# A nanobody against a Flavobacteriaceae phage protein

The starting design was a 124-residue nanobody modelled against a phage protein from Flavobacteriaceae, possibly a single domain of it. All structures and binding effects described here were computed, not observed.

Target sequence: MADTKHTTFKEITKDQISNWKKTKTGLRQIEVPVDGGEPAKFIICKPTRNLLPSITQYGKDENIEALNRLLVTNCVLGGDMLYMDDDSGDMAVYLAVLAEVGKLMQAKGVISKII

Starting nanobody: QVQLVESGGGLVQTGDSLRLSCAASGRTFSRLVMGWFRQAPGKERELVAAISPSDGYTYYADFAKGRFTISRDNAKNMLYLRMSSLKPEDTAVYYCAAARRVRSLYLQGSSNYWGQGTQVTVSS

This is the structural model for those sequences.
Amino acid sequence: MADTKHTTFKEITKDQISNWKKTKTGLRQIEVPVDGGEPAKFIICKPTRNLLPSITQYGKDENIEALNRLLVTNCVLGGDMLYMDDDSGDMAVYLAVLAEVGKLMQAKGVISKII
Amino acid sequence: QVQLVESGGGLVQTGDSLRLSCAASGRTFSRLVMGWFRQAPGKERELVAAISPSDGYTYYADFAKGRFTISRDNAKNMLYLRMSSLKPEDTAVYYCAAARRVRSLYLQGSSNYWGQGTQVTVSS
């Protein structure tokens, strides 16, 4: 039932965002430009560590499609989802959303030195 | 090439329900984002609802949410719009539309496919 809701960004309620702030980590609102149109908008969250075994396995299998589907399913909480459709969506929007999710997985400012 | 033919329009009363159908020709229906637009006299054509081909994501205009349901049957090459709780403001010609990309559907791009339209008239 919850995963069959068809959400546009305009229909995400303040109560829903408030609930996500309590239950998810790394909440971000993102806006992706679309030529000639309104920006595509999404709410994303940080992947949880329990996804790591699947992320690792899909990476080893070089199964990028499965990896991306896993991240969209678990980390794109809602938004202008028509753009994310596998056939008719927008590749630039899809990749931008995944890049933003990827940024949430990365540590910032890591210093690494040879000793 | 895709050809689209709407049916199911007519005269109804306020509060009634109506189901519009759109039959598509061509083997590419299952890969197209589909939508319903409407145009009342003197108004611009506006998107009512859309449905994506692969993941089944939907969009509804504010006036349609809660009252209208878009669906598709890829096996039969059919698109549907079930309209309930109809109001006089819903009076318009309703068009079936298809595009390869969501952006093109939203912008009513020149490469979109359009049906001929079906009249829906809602009396008070």

Numbering runs sequentially along each chain, without an antibody scheme. The nanobody's CDR2 lay across the target's helical M81–M84 segment and the acidic D85–D87 loop. CDR3 reached target L82, Y83, S88 and V34–G36, while framework D62 and K65 formed salt bridges with target K10 and E11. Each variant below carried mutations in the nanobody and was compared with the parent sequence, the best design up to that point.

## Around the target's M81–S88 segment

Variant 1 combined G56→M and V102→H. The G56 backbone had hydrogen-bonded to target H6, and V102 had rested on target L82, Y83 and S88, sharing a backbone hydrogen bond with S88. Computed binding went down sharply, and no reliable complex emerged. Either larger side chain may have crowded the interface.

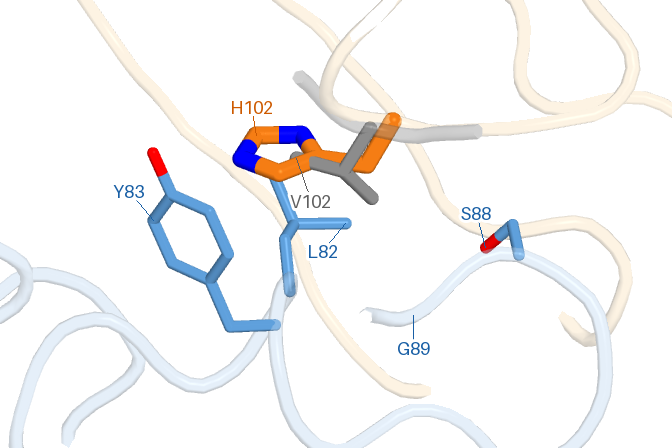
V102→H beside target L82, Y83 and S88, with the old side chain gray, the new one orange and target residues blue. In every panel, a dashed line is a polar contact in that particular model; the description keeps to bonds found in a majority of the models.

Variant 2 introduced S52→T and D55→N. Both original residues had hydrogen-bonded to target D85. D55 also bonded to the target's D86 backbone and formed a salt bridge with its R69, but lay near the like charge of D85. The pair was predicted to be beneficial and entered the parent sequence. T52 kept its bond and added contact with L82, while N55 kept the hydrogen bonds without the charge. Extra packing, reduced repulsion or both probably outweighed the lost salt bridge.

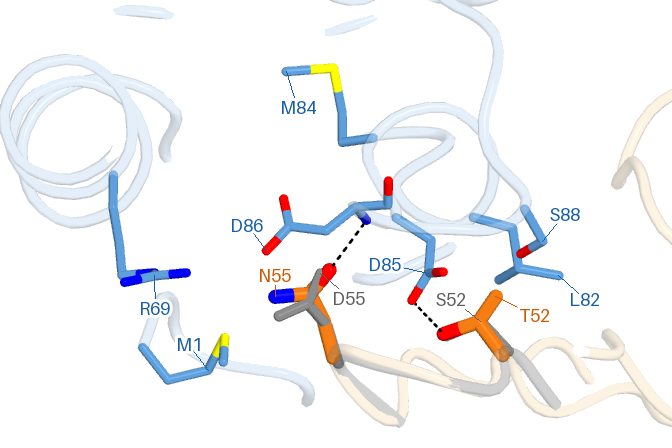
D55→N and S52→T near target R69, L82, D85 and D86.

Variant 3 paired V33→Y with Y57→L. V33 had touched target S88, and Y57 had spread over target T7, M81, L82, M84 and D85. The calculation strongly disfavored it, finding no convincing pose. Leucine may have covered too little of that surface, or tyrosine may have been too large at position 33.

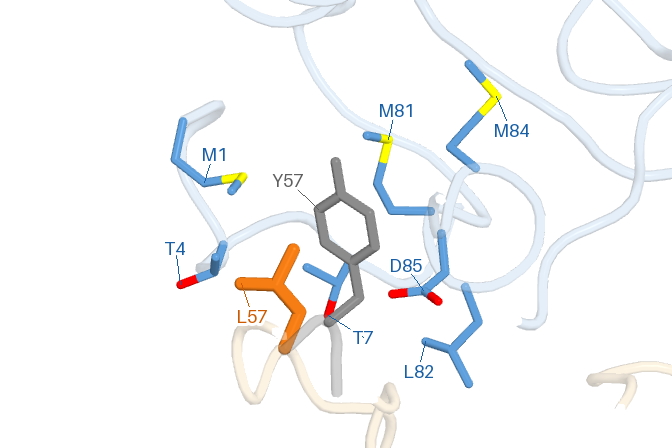
Y57→L overlaid on the parent's pose, near target M81, L82, M84 and D85.

Variant 4 carried T58→Y and Y59→M. The T58 backbone had bonded to target T7, and Y59 had lain against target T8 and L82. The modelled interface improved, and both mutations were kept. Y58 lay against target K5 and H6, with a backbone bond to K5, while M59 preserved the T8 and L82 contacts. The ring's added coverage may explain the gain, although methionine could also have contributed.

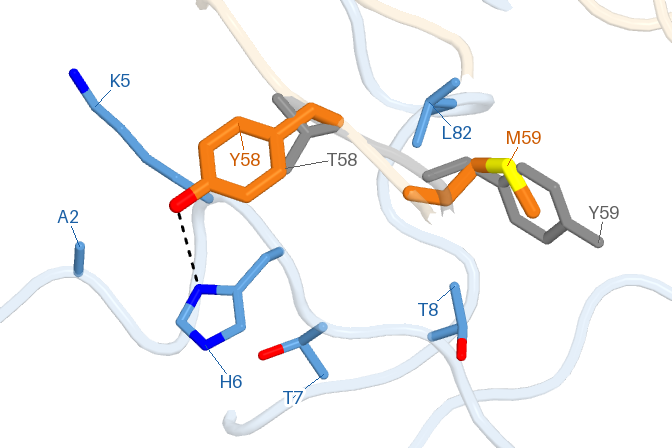
T58→Y and Y59→M beside target K5, H6, T8 and L82.

## The flanks of the acidic loop

Variant 5 made R31→E and S54→G. R31 had formed a salt bridge with target D87, and S54 had contacted target D86 and D87 while its backbone bonded to D85. The predicted effect was strongly negative, with no dependable docking. Glutamate was probably repelled by the acidic loop, and glycine may have loosened CDR2.

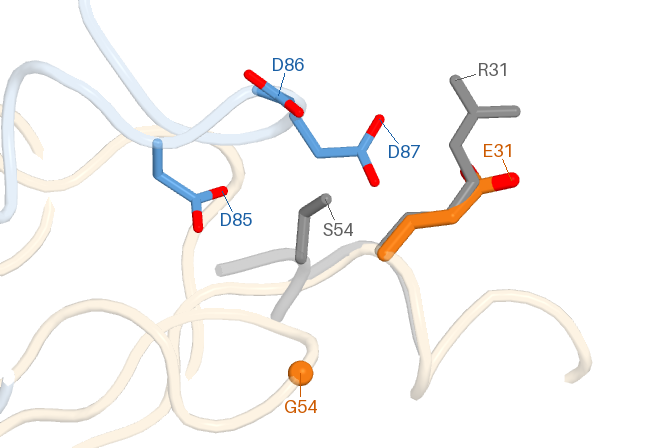
S54→G and R31→E superimposed on the parent's pose, near target D85–D87.

In variant 6, T52→H accompanied R101→S. T52 had touched target L82 and bonded to D85, while R101 had bonded to the target's D87 backbone. Computed binding fell steeply, and the complex could not be placed reliably. A ring may not have fitted in the threonine's space, though the loss of arginine was not tested alone.

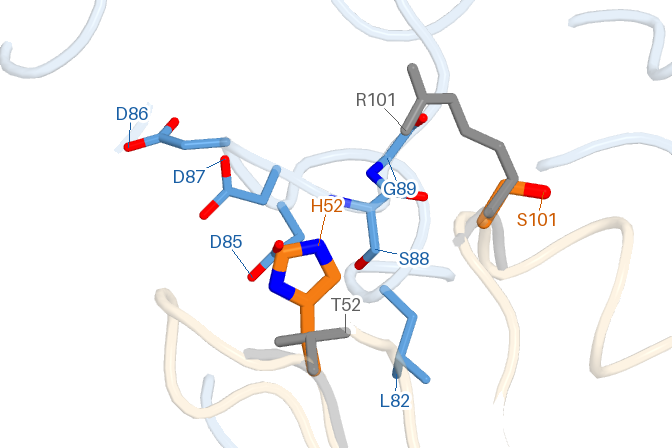
T52→H and R101→S overlaid on the parent's pose, near target L82 and D85–S88.

Variant 7 combined P53→G and S111→D. P53 had rested on target D85 and S88, whereas S111 had no consistent target contact. The calculation favored this variant, which became the parent sequence. G53 only grazed D85, and D111 made no lasting contact. Nanobody R31 now lay against target D87, and S54 gained a hydrogen bond to it, although the S54 contact with D86 and the R101 bond to D87 disappeared. Glycine may have let the loop settle differently, but the contacts did not clearly explain the gain.

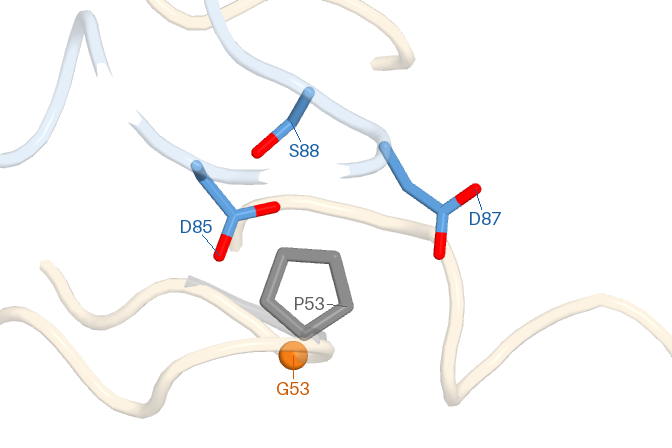
P53→G beside target D85, D87 and S88.

Variant 8 introduced T52→R and S54→V. T52 had contacted target L82 and D85, and S54 had bonded to target D85 and D87. It was predicted to be highly deleterious and yielded no credible pose. Despite its complementary charge, arginine may have been too bulky at position 52, as suspected for histidine. Branched valine could also have strained the loop.

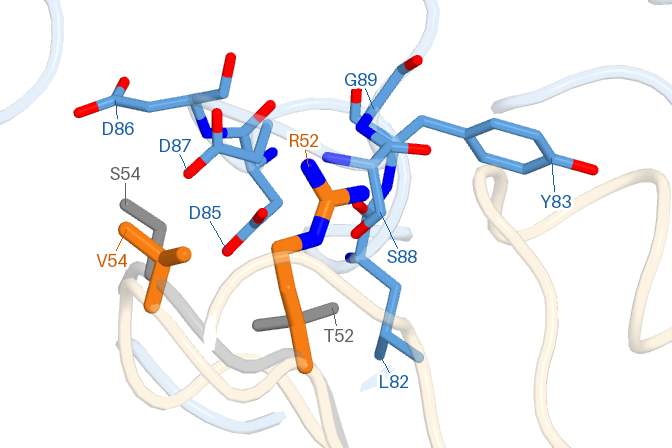
T52→R and S54→V placed on the parent's pose, near target L82 and D85–S88.

Variant 9 carried S54→H, at the serine bonded to target D85 and D87, and L107→Q, at a leucine touching target G36. The predicted effect was neutral, so the parent stayed. H54 bonded to all three loop aspartates, and Q107 added a bond to the target's D35 backbone, while nanobody R103 lost its packing against D35. The new polar contacts may have done little more than replace bonds to water.

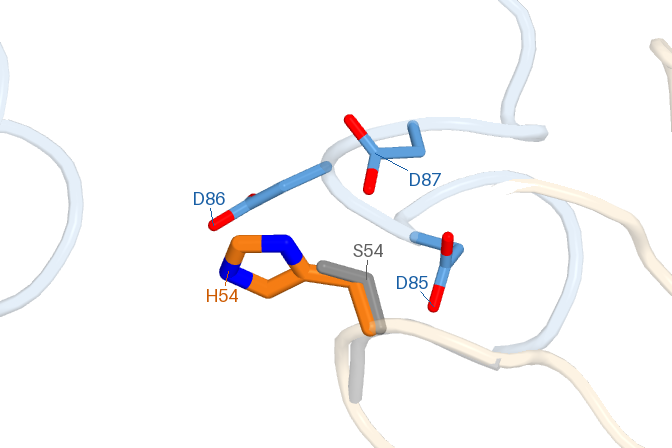
S54→H beside target D85–D87.

## CDR2 and its neighbours

Variant 10 applied Y58→T and M59→Y, restoring the starting residues where the parent touched target H6 and L82. The modelled interface deteriorated greatly. The nanobody shifted: T58 had no stable contact, Y59 bonded to target E100, and both the D62 salt bridge to target K10 and the S54 backbone bond to target D85 were lost. This suggested that Y58 and M59, as a pair, helped hold the parent's orientation.

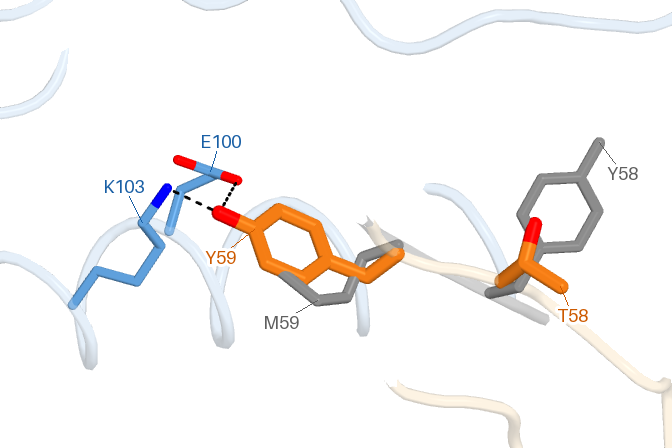
M59→Y and Y58→T near target E100 and K103, with the parent nanobody laid onto the variant's pose.

Variant 11 combined R31→S and R101→Q. R31 had lain against target D87, and R101 had only brushed target S88. Computed binding was essentially unchanged, and neither mutation was kept. Both replacements made similar contacts, although backbone-mediated bonds to target D85 and D35 were lost elsewhere. Neither positive charge appeared essential.

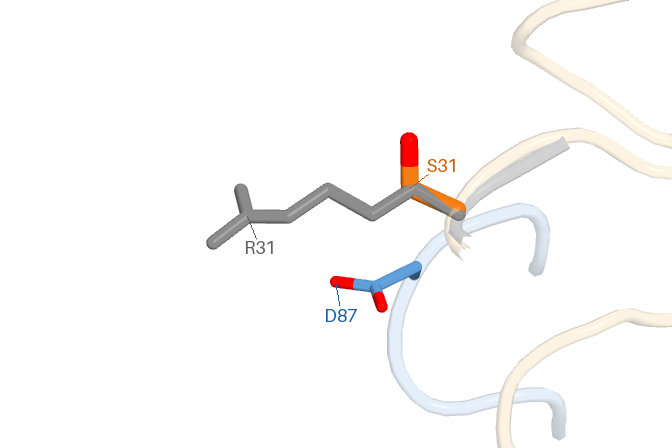
R31→S beside target D87.

Variant 12 paired N55→G with Y58→T. N55 had bonded to target D85 and D86, and Y58 had rested on target H6. The calculation disfavored it. G55 lost steady contact, neighbouring S54 lost its bond to D85, and T58 made a backbone bond to target T7. A looser grip on the acidic loop, the missing ring or both were probably responsible.

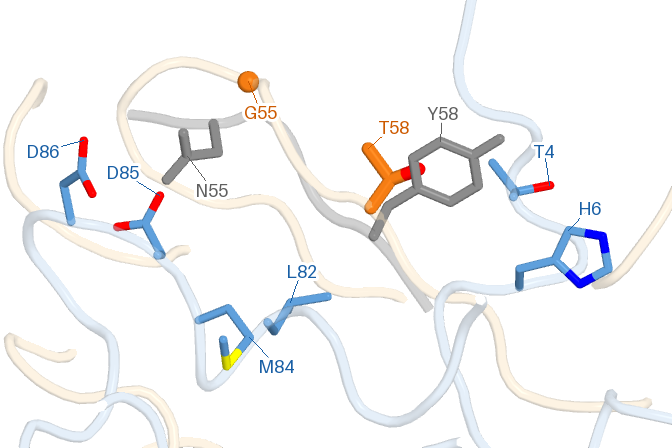
Y58→T and N55→G near target H6, D85 and D86.

Variant 13 introduced I51→L and Y57→E. I51 had scarcely reached target L82, while Y57 had covered target M81, L82, M84 and D85. The predicted effect was severely negative, leaving no trustworthy pose. Glutamate would have put a charge on a largely hydrophobic patch beside an aspartate, making it the likelier cause.

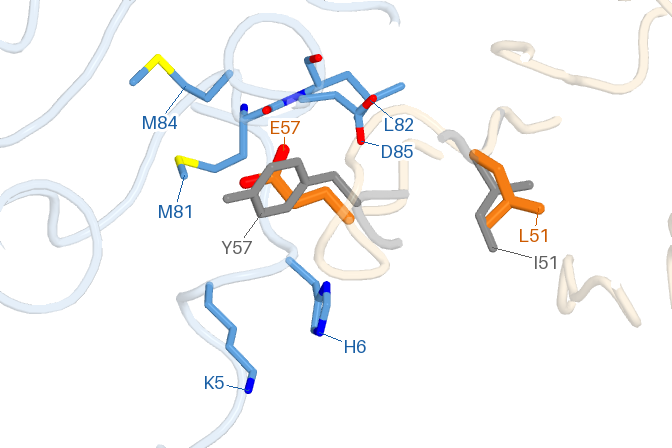
Y57→E and I51→L overlaid on the parent's pose, near target M81, L82, M84 and D85.

Variant 14 changed the same two residues, one grazing target L82 and the other spanning the patch around it, through I51→Y and Y57→N. Computed binding dropped drastically, again without a reliable complex. Hydrophobic, acidic and neutral polar replacements had now all fared badly at position 57. That suggested a need for the broad ring, though each came with a second mutation.

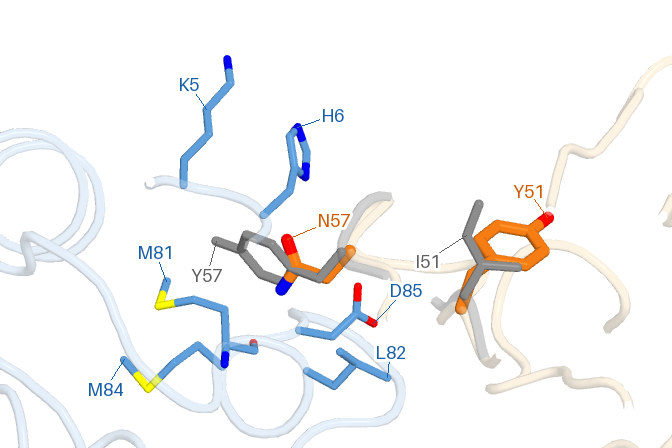
Y57→N and I51→Y superimposed on the parent's pose, near target M81, L82, M84 and D85.

Variant 15 carried R31→W and S54→A. R31 had touched target D87, and S54 had bonded to target D85 and D87. The pair was predicted to be neutral and was not adopted. W31 lay against D87, and A54 touched D86 and D87 without the serine's bonds, while nanobody N55 gained a bond to D86. The serine hydroxyl seemed dispensable.

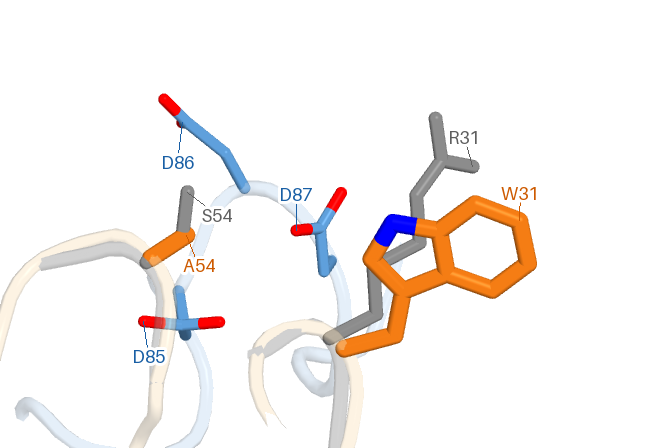
S54→A and R31→W beside target D85–D87.

## CDR3 and the surrounding contacts

Variant 16 combined S54→D and Y106→H. S54 had bonded to the acidic loop, and Y106 had rested on target L82 and Y83. The modelled interface deteriorated markedly. D54 sat near the like charges of target D86 and D87, and H106 touched only Y83. Repulsion and reduced hydrophobic contact were both plausible causes.

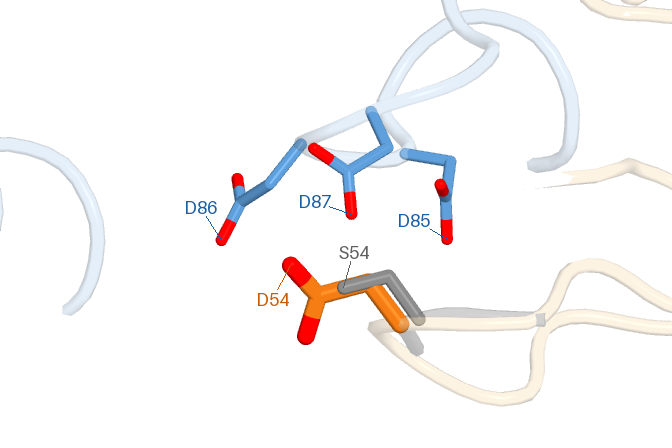
S54→D beside target D85–D87.

Variant 17 made R101→Q, where arginine had skimmed target S88, and Y106→F, where tyrosine had contacted target L82 and Y83. The calculation showed no clear preference, so the parent was retained. Q101 remained marginal and F106 kept both contacts, suggesting that the hydrophobic ring mattered more than its hydroxyl.

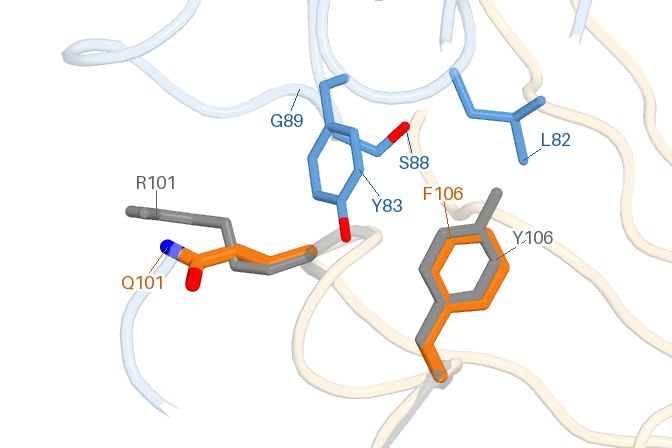
Y106→F and R101→Q near target L82, Y83 and S88.

Variant 18 introduced M59→V and R103→H. M59 had touched target L82, and R103 had lain along target V34 and D35, bonding to the D35 backbone. Computed binding went down. V59 and H103 preserved those contacts and added target T8 and G36, respectively, so the contacts did not explain the decline.

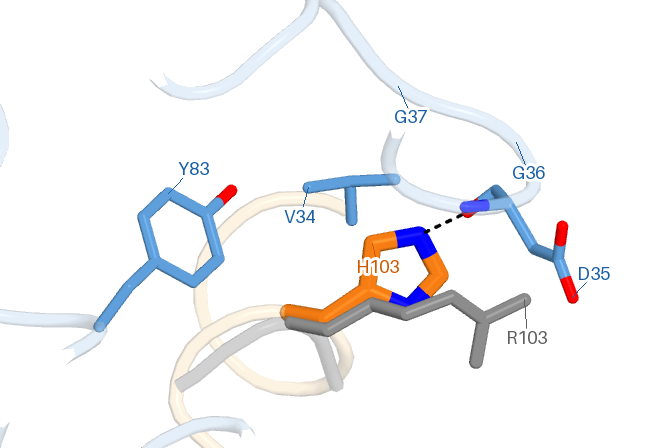
R103→H near target V34–G37 and Y83.

## What the target wants from a binder

Variant 7 was the best design overall, with a confidently modelled interface and far better predicted binding than the start. It carried S52→T, P53→G, D55→N, T58→Y, Y59→M and S111→D.

Final nanobody: QVQLVESGGGLVQTGDSLRLSCAASGRTFSRLVMGWFRQAPGKERELVAAITGSNGYYMYADFAKGRFTISRDNAKNMLYLRMSSLKPEDTAVYYCAAARRVRSLYLQGSDNYWGQGTQVTVSS

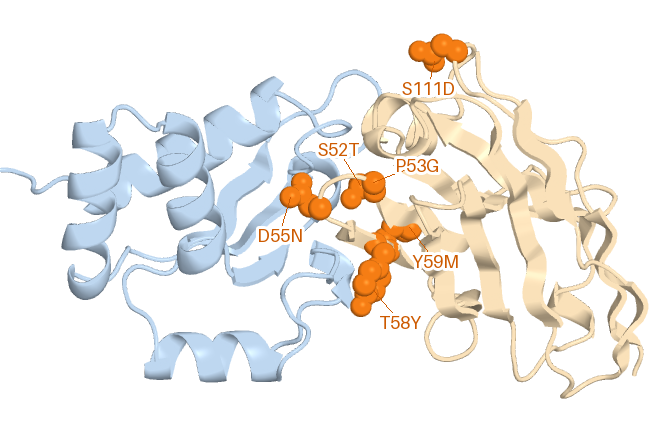
The final complex, with the target pale blue, the nanobody pale orange and side chains differing from the start as orange spheres.

The predictions favored hydrophobic coverage of target M81–M84, especially L82. The nanobody supplied it with aromatic Y57, flexible M59, compact V102, and tyrosine or phenylalanine at 106, while Y58 extended the interface to target H6. Against the acidic loop, they favored uncharged hydrogen-bonding residues, a small T52 and an amide at N55, alongside G53. R103 held the target's D35 backbone, and the D62 and K65 salt bridges persisted, though they were never mutated.

Nanobody positions 31, 54, 101 and 107 tolerated some substitutions without predicted gain. The calculations argued against acidic residues at 31, 54 or 57, bulk at 52, and loss of the ring at 57 or 58. Variants with larger residues at 33, 56 or 102 also fared badly. Because mutations came in pairs, each of these single-position preferences remained an inference.